Designing a Minibinder Against RecX

The target is regulatory protein RecX from Cellvibrionaceae, possibly a single domain of it. Its binding site is mostly helical, with adjoining loops, and mixes nonpolar side chains with charged and polar ones.

Target sequence: MSIRNKALDLLARREHSRAELRNKLLHGFRNEEQSIDSILDKLENENLLSDQRFTEMYIRGRVAKSIGPIRIISELRQKGVDASLAELVLADLGMEWCAALKALSLQKYGETAAQDDKERAKRIRFFQYKGYPPELIREVVTW

Starting minibinder, 65 residues: MLLYLSFREKVRDYTKQQRKKSGSSKLSEEELEVLEYLVKNFNKHSDVIVELDSNFDVYIVKVKQ

Co-folded model of the target and the binder:
């Protein structure tokens, strides 16, 4: 299978960042860095490879799993997406993060307030783990 | 559904770029082979079967069981 055909197979399944696709191709085609980079340039020029489309799809998929913005940006950076692009795409999608966190809280805990400070601390740690900023968590975790 | 919408947008981006470069609404045989390869591989791994219409846009023909 050619480098280009392998890349097209991967892209047909889902979007990839350039960095993620490059890493997958390097594992399949050892010592082909120059050829891989040339193919990736061509794929970007054809709009078959797009960090912007990858970022949009990635954010929507993570939001559907109730992941918050801090974690989403960190994950996109690990995928090699430029930080400025990730922030721009995140802002342009217009996510209502406070509403998303309230929905997660309702799903996880219902309408039941935390019984004591120990349970409140546990809820805060859970929301921080999901990637929500402390100012939003404070608004949702009431006593 | 998210994968289908993303795939449809990728095909639209590709055909728009090739039409822009060529100045024609028609696609070359090589460009059509790329689209057919993408559709074949999407259908292999997706919950749905899609096809290209006469304008090379993607639509769902059925849901796999």
């Amino acid at each position: 299978m050619s480098i280009r055909n392998k890349a097209l197979d991967l892209l047909a399944r889902r979007e990839h960042s350039r960095a993620e696709l490059r890493n997958k191709l390097l594992h399949g085609f050892r010592n082909e860095e120059q050829s891989i980079d040339s193919i990736l340039d061509k794929l970007e020029n054809e709009n078959l490879l797009s960090d912007q489309r990858f970022t949009e799809m990635y954010i929507r998929g993570r939001v559907a799993k109730s992941i918050g913005p801090i974690r989403i940006i960190s994950e996109l950076r690990q995928k090699g997406v430029d930080a400025s692009l990730a922030e721009l795409v995140l802002a342009d999608l217009g996510m209502e993060w406070c509403a998303a966190l309230k929905a997660l809280s309702l799903q996880k805990y219902g309408e039941t307030a935390a019984q004591d400070d120990k349970e409140r601390a546990k809820r805060i740690r859970f929301f921080q783990y999901k990637g929500y900023p402390p100012e939003l968590i404070r608004e949702v975790v009431t006593w | 559904m998210l994968l289908y919408l993303s795939f449809r947008e990728k095909v639209r981006d590709y055909t728009k770029q090739q039409r822009k470069k060529s100045g024609s609404s028609k696609l070359s045989e090589e460009e059509l082979e790329v689209l057919e390869y993408l559709v074949k591989n999407f259908n292999k791994h997706s919950d749905v079967i899609v096809e290209l219409d006469s304008n090379f846009d993607v639509y769902i023909v059925k849901v796999k069981q």

All structures and outcomes here are computed predictions, not laboratory measurements. Every mutation is in the binder, and each mutant is built from and compared with the current lead, initially the starting design.

1. What does H45Q do in helix 2? Result: It is predicted to be harmful, though with some doubt. Gln45 still rests against target Arg13 but lacks the hydrogen bond that histidine makes to it, which may explain the difference. The starting design remains the current lead.

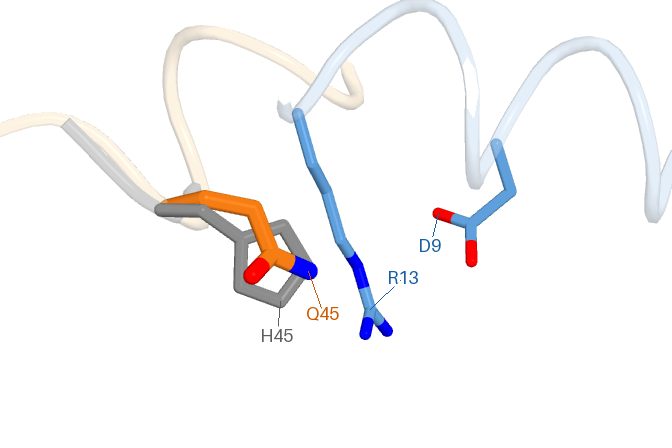
H45Q near target Asp9 and Arg13, with the old side chain gray, the new one orange and target residues blue. Throughout, dashed lines are the polar contacts of just the one model drawn; the text counts only contacts that most of the models share.

2. How does the charge reversal K21E fare in helix 1? Result: It is a predicted gain and becomes the current lead. Both side chains only graze target Asn45, and binder Gln17 loses its hydrogen bond to that residue's backbone, so the contacts do not explain the improvement.

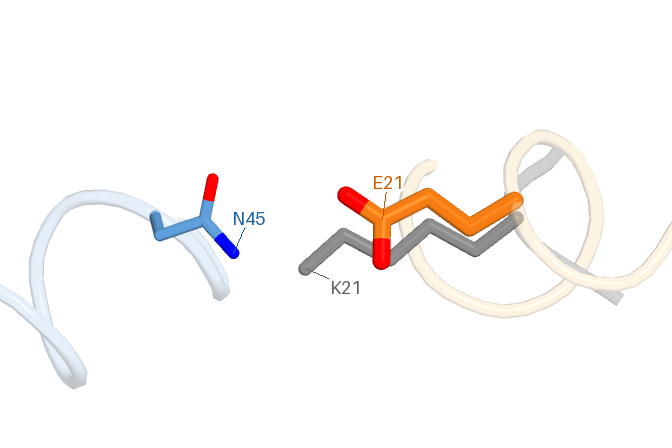
K21E beside target Asn45.

3. What follows from Y37F and N41R in helix 2? Result: The pair is expected to enhance affinity, and both are carried forward. Lacking a hydroxyl, Phe37 gives up the hydrogen bond to the target's Asn5 backbone, but lies against target Asn5, Leu8 and now Asp9. Arg41 adds a salt bridge to the existing contact with target Asp9. Charge pairing may help, but neither mutation is tested alone.

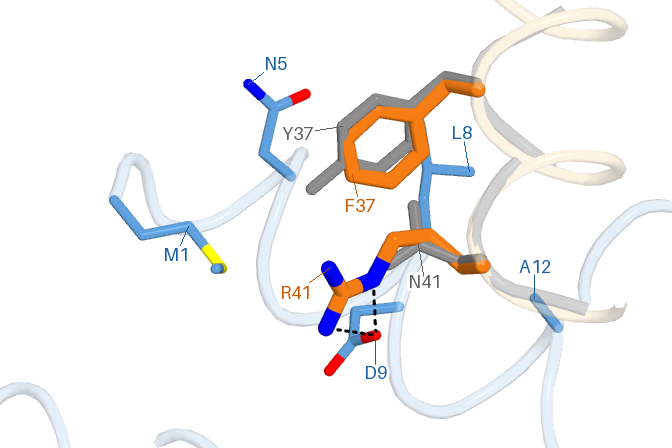
Y37F and N41R with target Asn5, Leu8 and Asp9.

4. How do Q17Y and F37M affect the design? Result: The predicted effect is negative, and the pair is dropped. Tyr17 touches target Asn45 as well as Glu46, but Met37 keeps only target Leu8, losing Asn5 and Asp9. Among other shifts, binder Phe7 leaves target Ala12. A flexible methionine may cover this helix less well than a ring, though Tyr17 could also contribute.

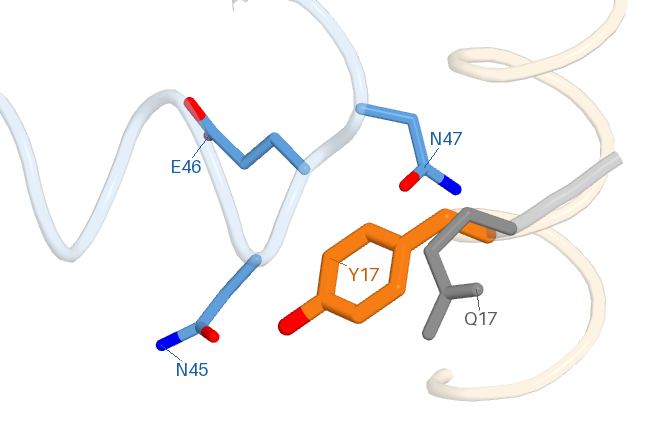
Q17Y with target Asn45, Glu46 and Asn47.

5. What happens with L2V, F7V, F37H and R41P? Result: A large predicted loss follows, and the mutant cannot be placed reliably on RecX. In the current lead, Leu2 meets target Met57 and Arg60, Phe7 meets target Ala12, and Phe37 and Arg41 share target Asp9. Proline cannot form a salt bridge and may distort helix 2, but any of the four could matter.

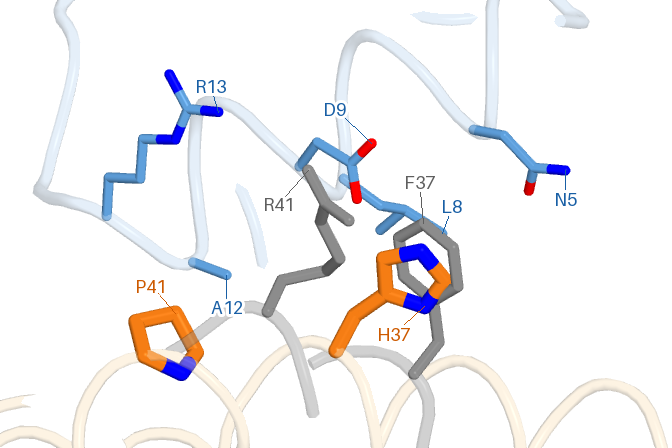
F37H and R41P with target Asn5, Leu8, Asp9 and Ala12.

6. What is the effect of D13E in helix 1? Result: It is predicted to be very harmful. Glu13 keeps the salt bridge to target Arg53 and also leans against it, while binder Gln17 gains contact with target Asn47. These contacts do not explain the loss, though the extra methylene may make the pairing geometry less favorable. Asp13 stays.

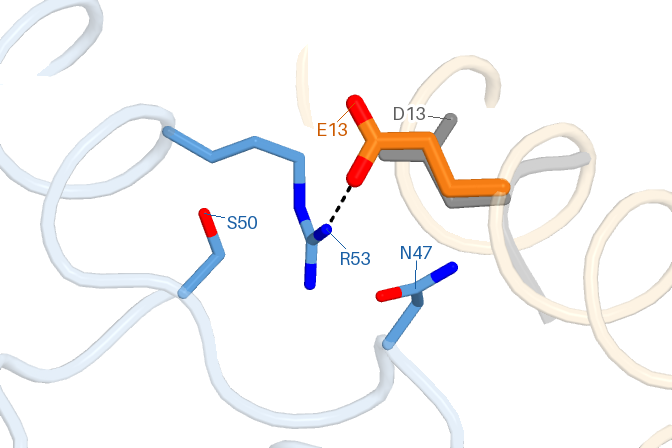
D13E with target Asn47, Ser50 and Arg53.

7. How does the mutant with S25E and R41S compare? Result: It is predicted to be harmless, with no gain, and is not adopted. Binder loop position 25 has no lasting target contact either way. Ser41 replaces the salt bridge with hydrogen bonds to the side chain and backbone of target Asp9, suggesting that a neutral polar partner can also serve.

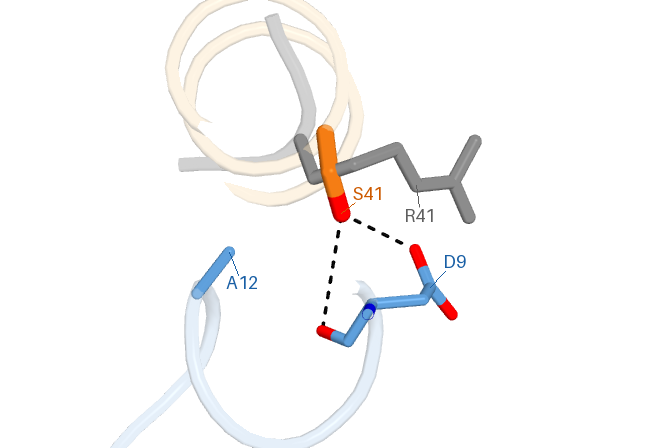
R41S with target Asp9 and Ala12.

8. What does S6L do in helix 1? Result: It is expected to reduce affinity sharply. Ser6 hydrogen-bonds to target Glu15 in the current lead, whereas the mutant yields no dependable model of the complex. Leucine cannot make that bond and probably crowds the carboxylate with nonpolar bulk.

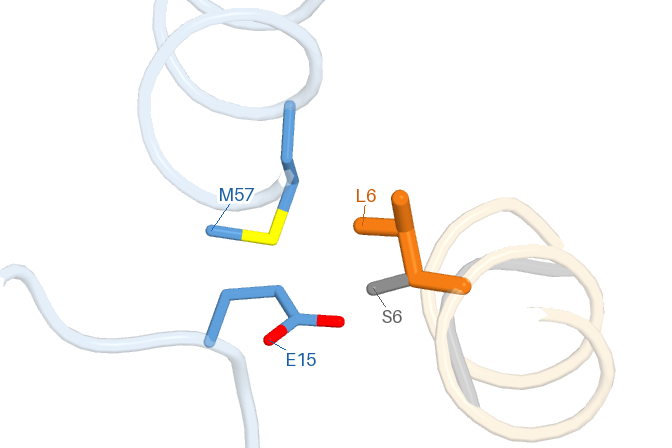
S6L overlaid on the earlier pose, with target Glu15 and Met57.

9. What comes of T15V, Q17K, F37Y and N41's return through R41N? Result: The predicted effect is neutral, so the current lead stands. Binder position 15 stays out of steady contact, while Lys17 reaches target Asn45 and Asn47 besides Glu46. Tyr37 regains the bond to the target's Asn5 backbone, and Asn41 touches target Asp9 without a salt bridge. Gains and losses may cancel.

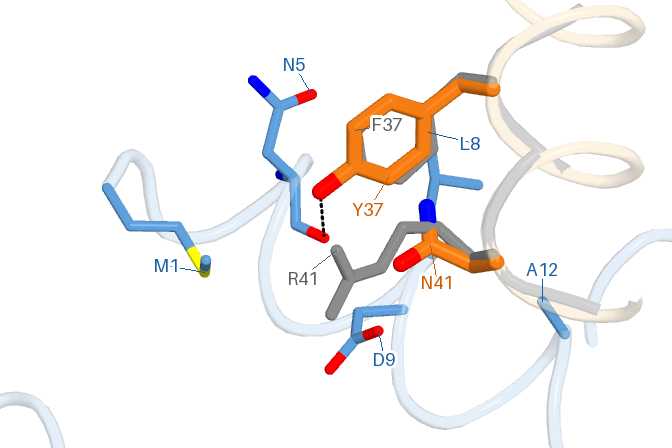
F37Y and R41N with target Asn5, Leu8 and Asp9.

10. How do F7Y and L38D fare together? Result: The predicted effect is strongly negative, with no trustworthy binding arrangement. In the current lead, Phe7 and Leu38 both touch target Ala12, and Leu38 also meets target Leu8. Burying an aspartate against these nonpolar residues is probably costly, although the added hydroxyl on Tyr7 may also interfere.

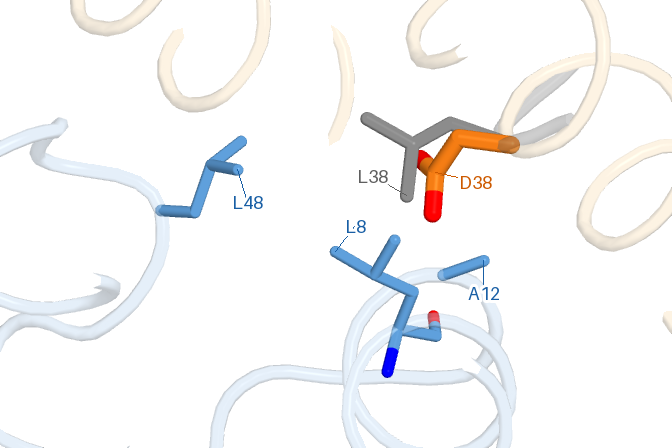
L38D overlaid on the earlier pose, with target Leu8, Ala12 and Leu48.

11. What does Y14K change in helix 1? Result: This mutation alone brings a large predicted loss. Tyr14 lies against target Glu46 and Leu48, but with lysine the binder's placement becomes uncertain. Although lysine could in principle pair with the glutamate, the broad ring surface appears to matter more.

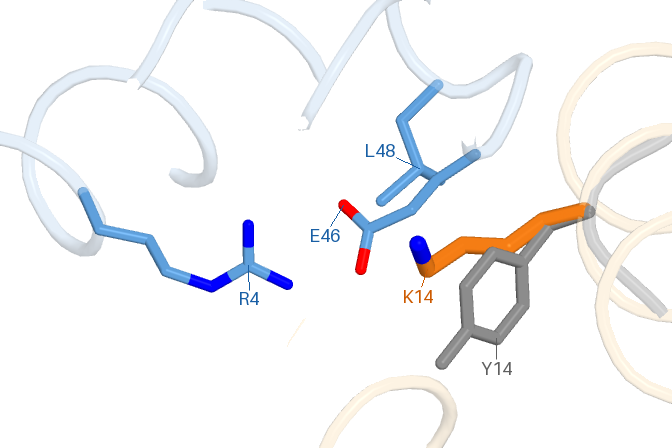
Y14K overlaid on the earlier pose, with target Arg4, Glu46 and Leu48.

12. How does K10Y affect the design? Result: Affinity is expected to fall steeply, and no reliable complex emerges. Binder Lys10 forms a salt bridge with target Glu15, bonds to the target's Leu11 backbone and touches its Leu48 and Arg53. Tyrosine removes a like charge near that arginine, but a neutral, rigid ring probably cannot replace this network.

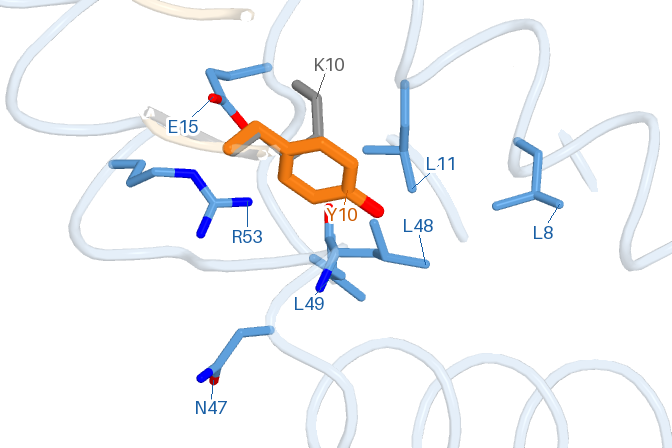
K10Y overlaid on the earlier pose, with target Leu11, Glu15, Leu48 and Arg53.

13. What happens with L2A, K10H, E21D and F37L? Result: The set is predicted to be very harmful, leaving the binding mode unresolved. Histidine is shorter than lysine and mostly uncharged, so it probably pairs poorly with target Glu15. Ala2 and Leu37 also offer less packing surface, and Asp21 shortens a marginal contact residue, so the cause is not isolated.

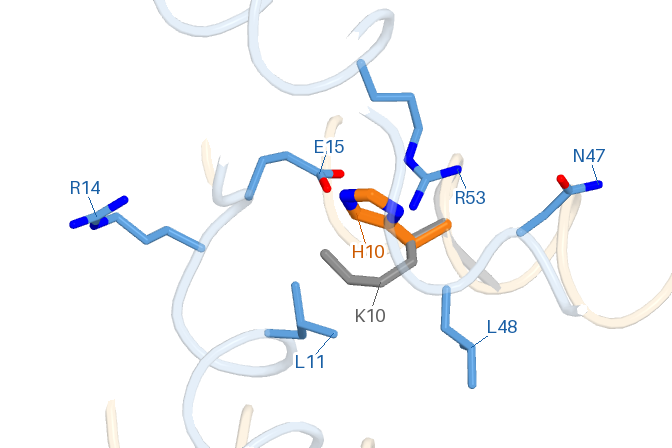
K10H overlaid on the earlier pose, with target Leu11, Glu15 and Arg53.

14. What follows from F7W, Y14G, F37N and L38I? Result: The predicted loss is large, and the mutant finds no convincing position on RecX. All four original residues touch the target's patch of Leu8, Ala12 and Leu48. Glycine removes the Tyr14 ring and tends to weaken helices, making it a plausible cause among several.

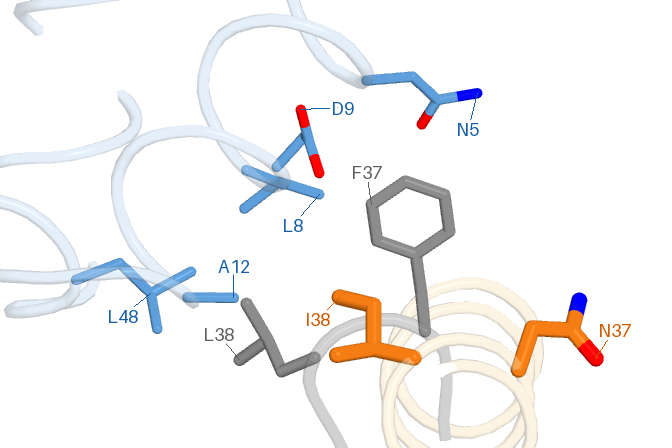
F37N and L38I overlaid on the earlier pose, with target Asn5, Leu8 and Ala12.

15. How do E9R, K10R, V34T and I60L fare? Result: Together they are predicted to be helpful, and this mutant becomes the current lead. Where Glu9 only brushes target Arg53, Arg9 lies against it despite their like charges and forms a salt bridge with target Glu56. Arg10 keeps the bridge to target Glu15, shifts its packing toward target Arg14, and bonds to the backbones of target Leu11 and Ala12, as suits a group with several hydrogen-bond donors. Unlike the nearly detached valine, Thr34 hydrogen-bonds to target Arg4 and touches target Leu8. Binder position 60 has no steady target contact. Elsewhere, binder Leu2 and Leu3 disengage, while Asp13, Leu38 and Phe42 gain contact with target Asn47, Leu48 and Ala12, respectively. No single mutation can take the credit.

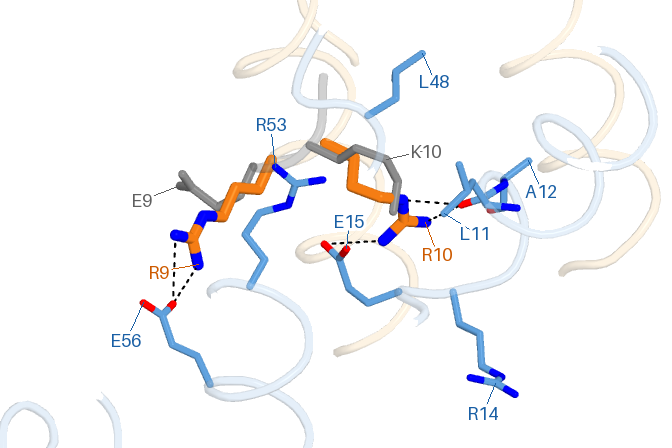
K10R and E9R with target Leu11, Ala12, Glu15, Arg53 and Glu56.

16. What do R9D and F37T do? Result: They are expected to reduce affinity greatly. Asp9 on the binder loses contact with target Arg53 and Glu56, and Thr37 keeps target Leu8 but not Asn5. Binder Asp13 also loses its bridge to target Arg53, and Arg10 its bond to target Ala12. A new salt bridge from binder Glu30 to target Lys42 apparently cannot compensate.

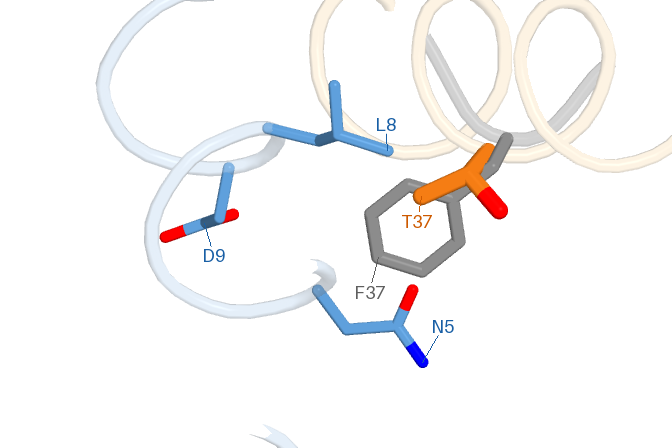
F37T with target Asn5, Leu8 and Asp9.

17. What is the effect of D13K with L38Q? Result: A heavy predicted loss follows, with no dependable placement. Lys13 puts a positive charge where aspartate pairs with target Arg53, and Gln38 puts a polar amide where leucine meets target Leu8, Ala12 and Leu48. Either mismatch could be responsible.

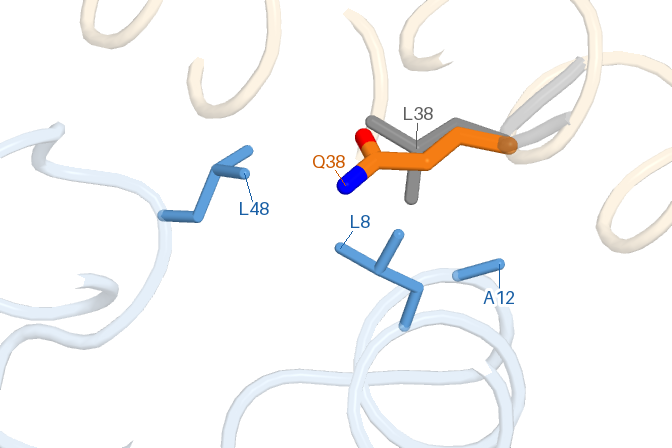
L38Q overlaid on the earlier pose, with target Leu8, Ala12 and Leu48.

18. How does the mutant with Q17K and F37Y compare? Result: Little change is predicted, and the current lead is kept. Lys17 touches target Asn47 in addition to Glu46. Tyr37 preserves the ring's contacts and bonds to the target's Asn5 backbone, while binder Gln18 bonds to the target's Glu46 backbone. Extra hydrogen bonds need not help, perhaps because they replace bonds to water.

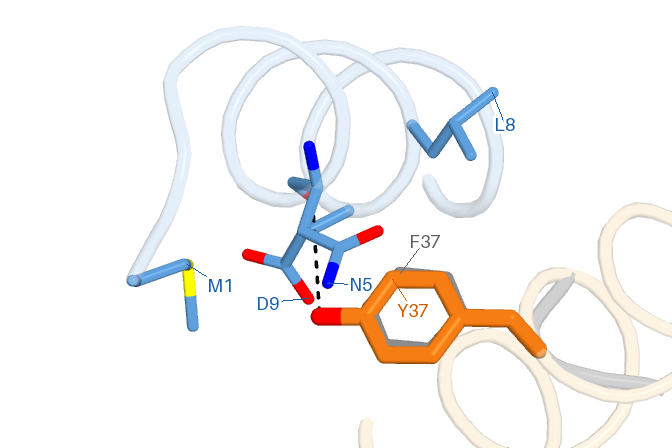
F37Y with target Asn5, Leu8 and Asp9.

19. What happens with R9E, Q17F, T34V and R41N? Result: The predicted effect is strongly negative, and the complex cannot be modelled with confidence. The mutations remove the side chains that bridge to target Glu56 and Asp9 and bond to target Arg4, and they put a nonpolar ring near target Glu46. Their individual costs cannot be separated.

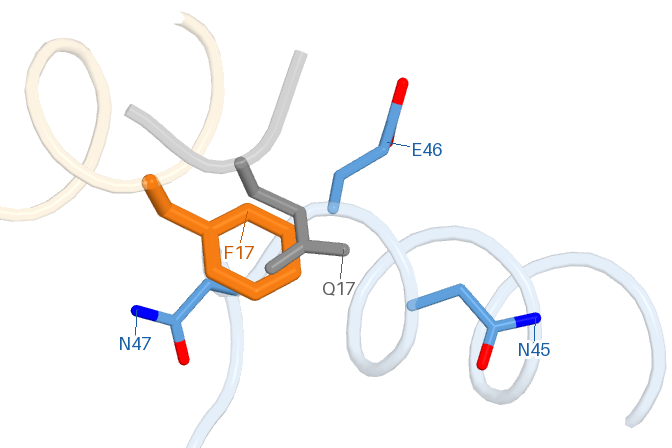
Q17F with target Asn45, Glu46 and Asn47.

The best design overall is mutant 15, a large predicted gain over the start. It carries E9R, K10R, K21E, V34T, Y37F, N41R and I60L.

Final sequence: MLLYLSFRRRVRDYTKQQRKESGSSKLSEEELETLEFLVKRFNKHSDVIVELDSNFDVYLVKVKQ

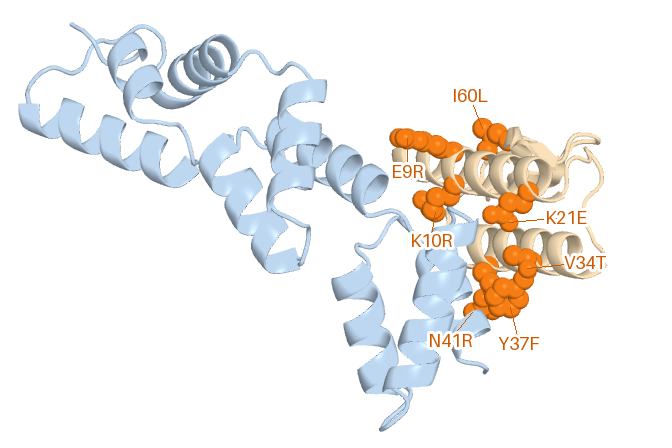
The final complex, with the target pale blue, the binder pale orange and side chains that differ from the start as orange spheres.

On binder helix 1, the predictions favor a long, positive side chain at position 10 for target Glu15 and the nearby backbone, aspartate at 13 for target Arg53, and tyrosine at 14 against target Glu46 and Leu48. They also favor keeping the small, polar Ser6. Arg9, facing target Glu56, is supported only in combination, while Glu21 helps for no evident structural reason.

On helix 2, they favor phenylalanine or tyrosine at 37 over target Asn5 and Leu8, and leucine at 38 on the nonpolar patch, where binder Phe7 and Phe42 also sit. Thr34 offers a hydroxyl to target Arg4, and position 41 appears to accept several polar partners for target Asp9. These preferences all come from combined mutations.

The predictions argue against leucine at binder position 6, rings at 10, even the conservative glutamate at 13, and removing the ring at 14. Less directly, they disfavor polar residues at 38, nonaromatic residues at 37 and proline within helix 2.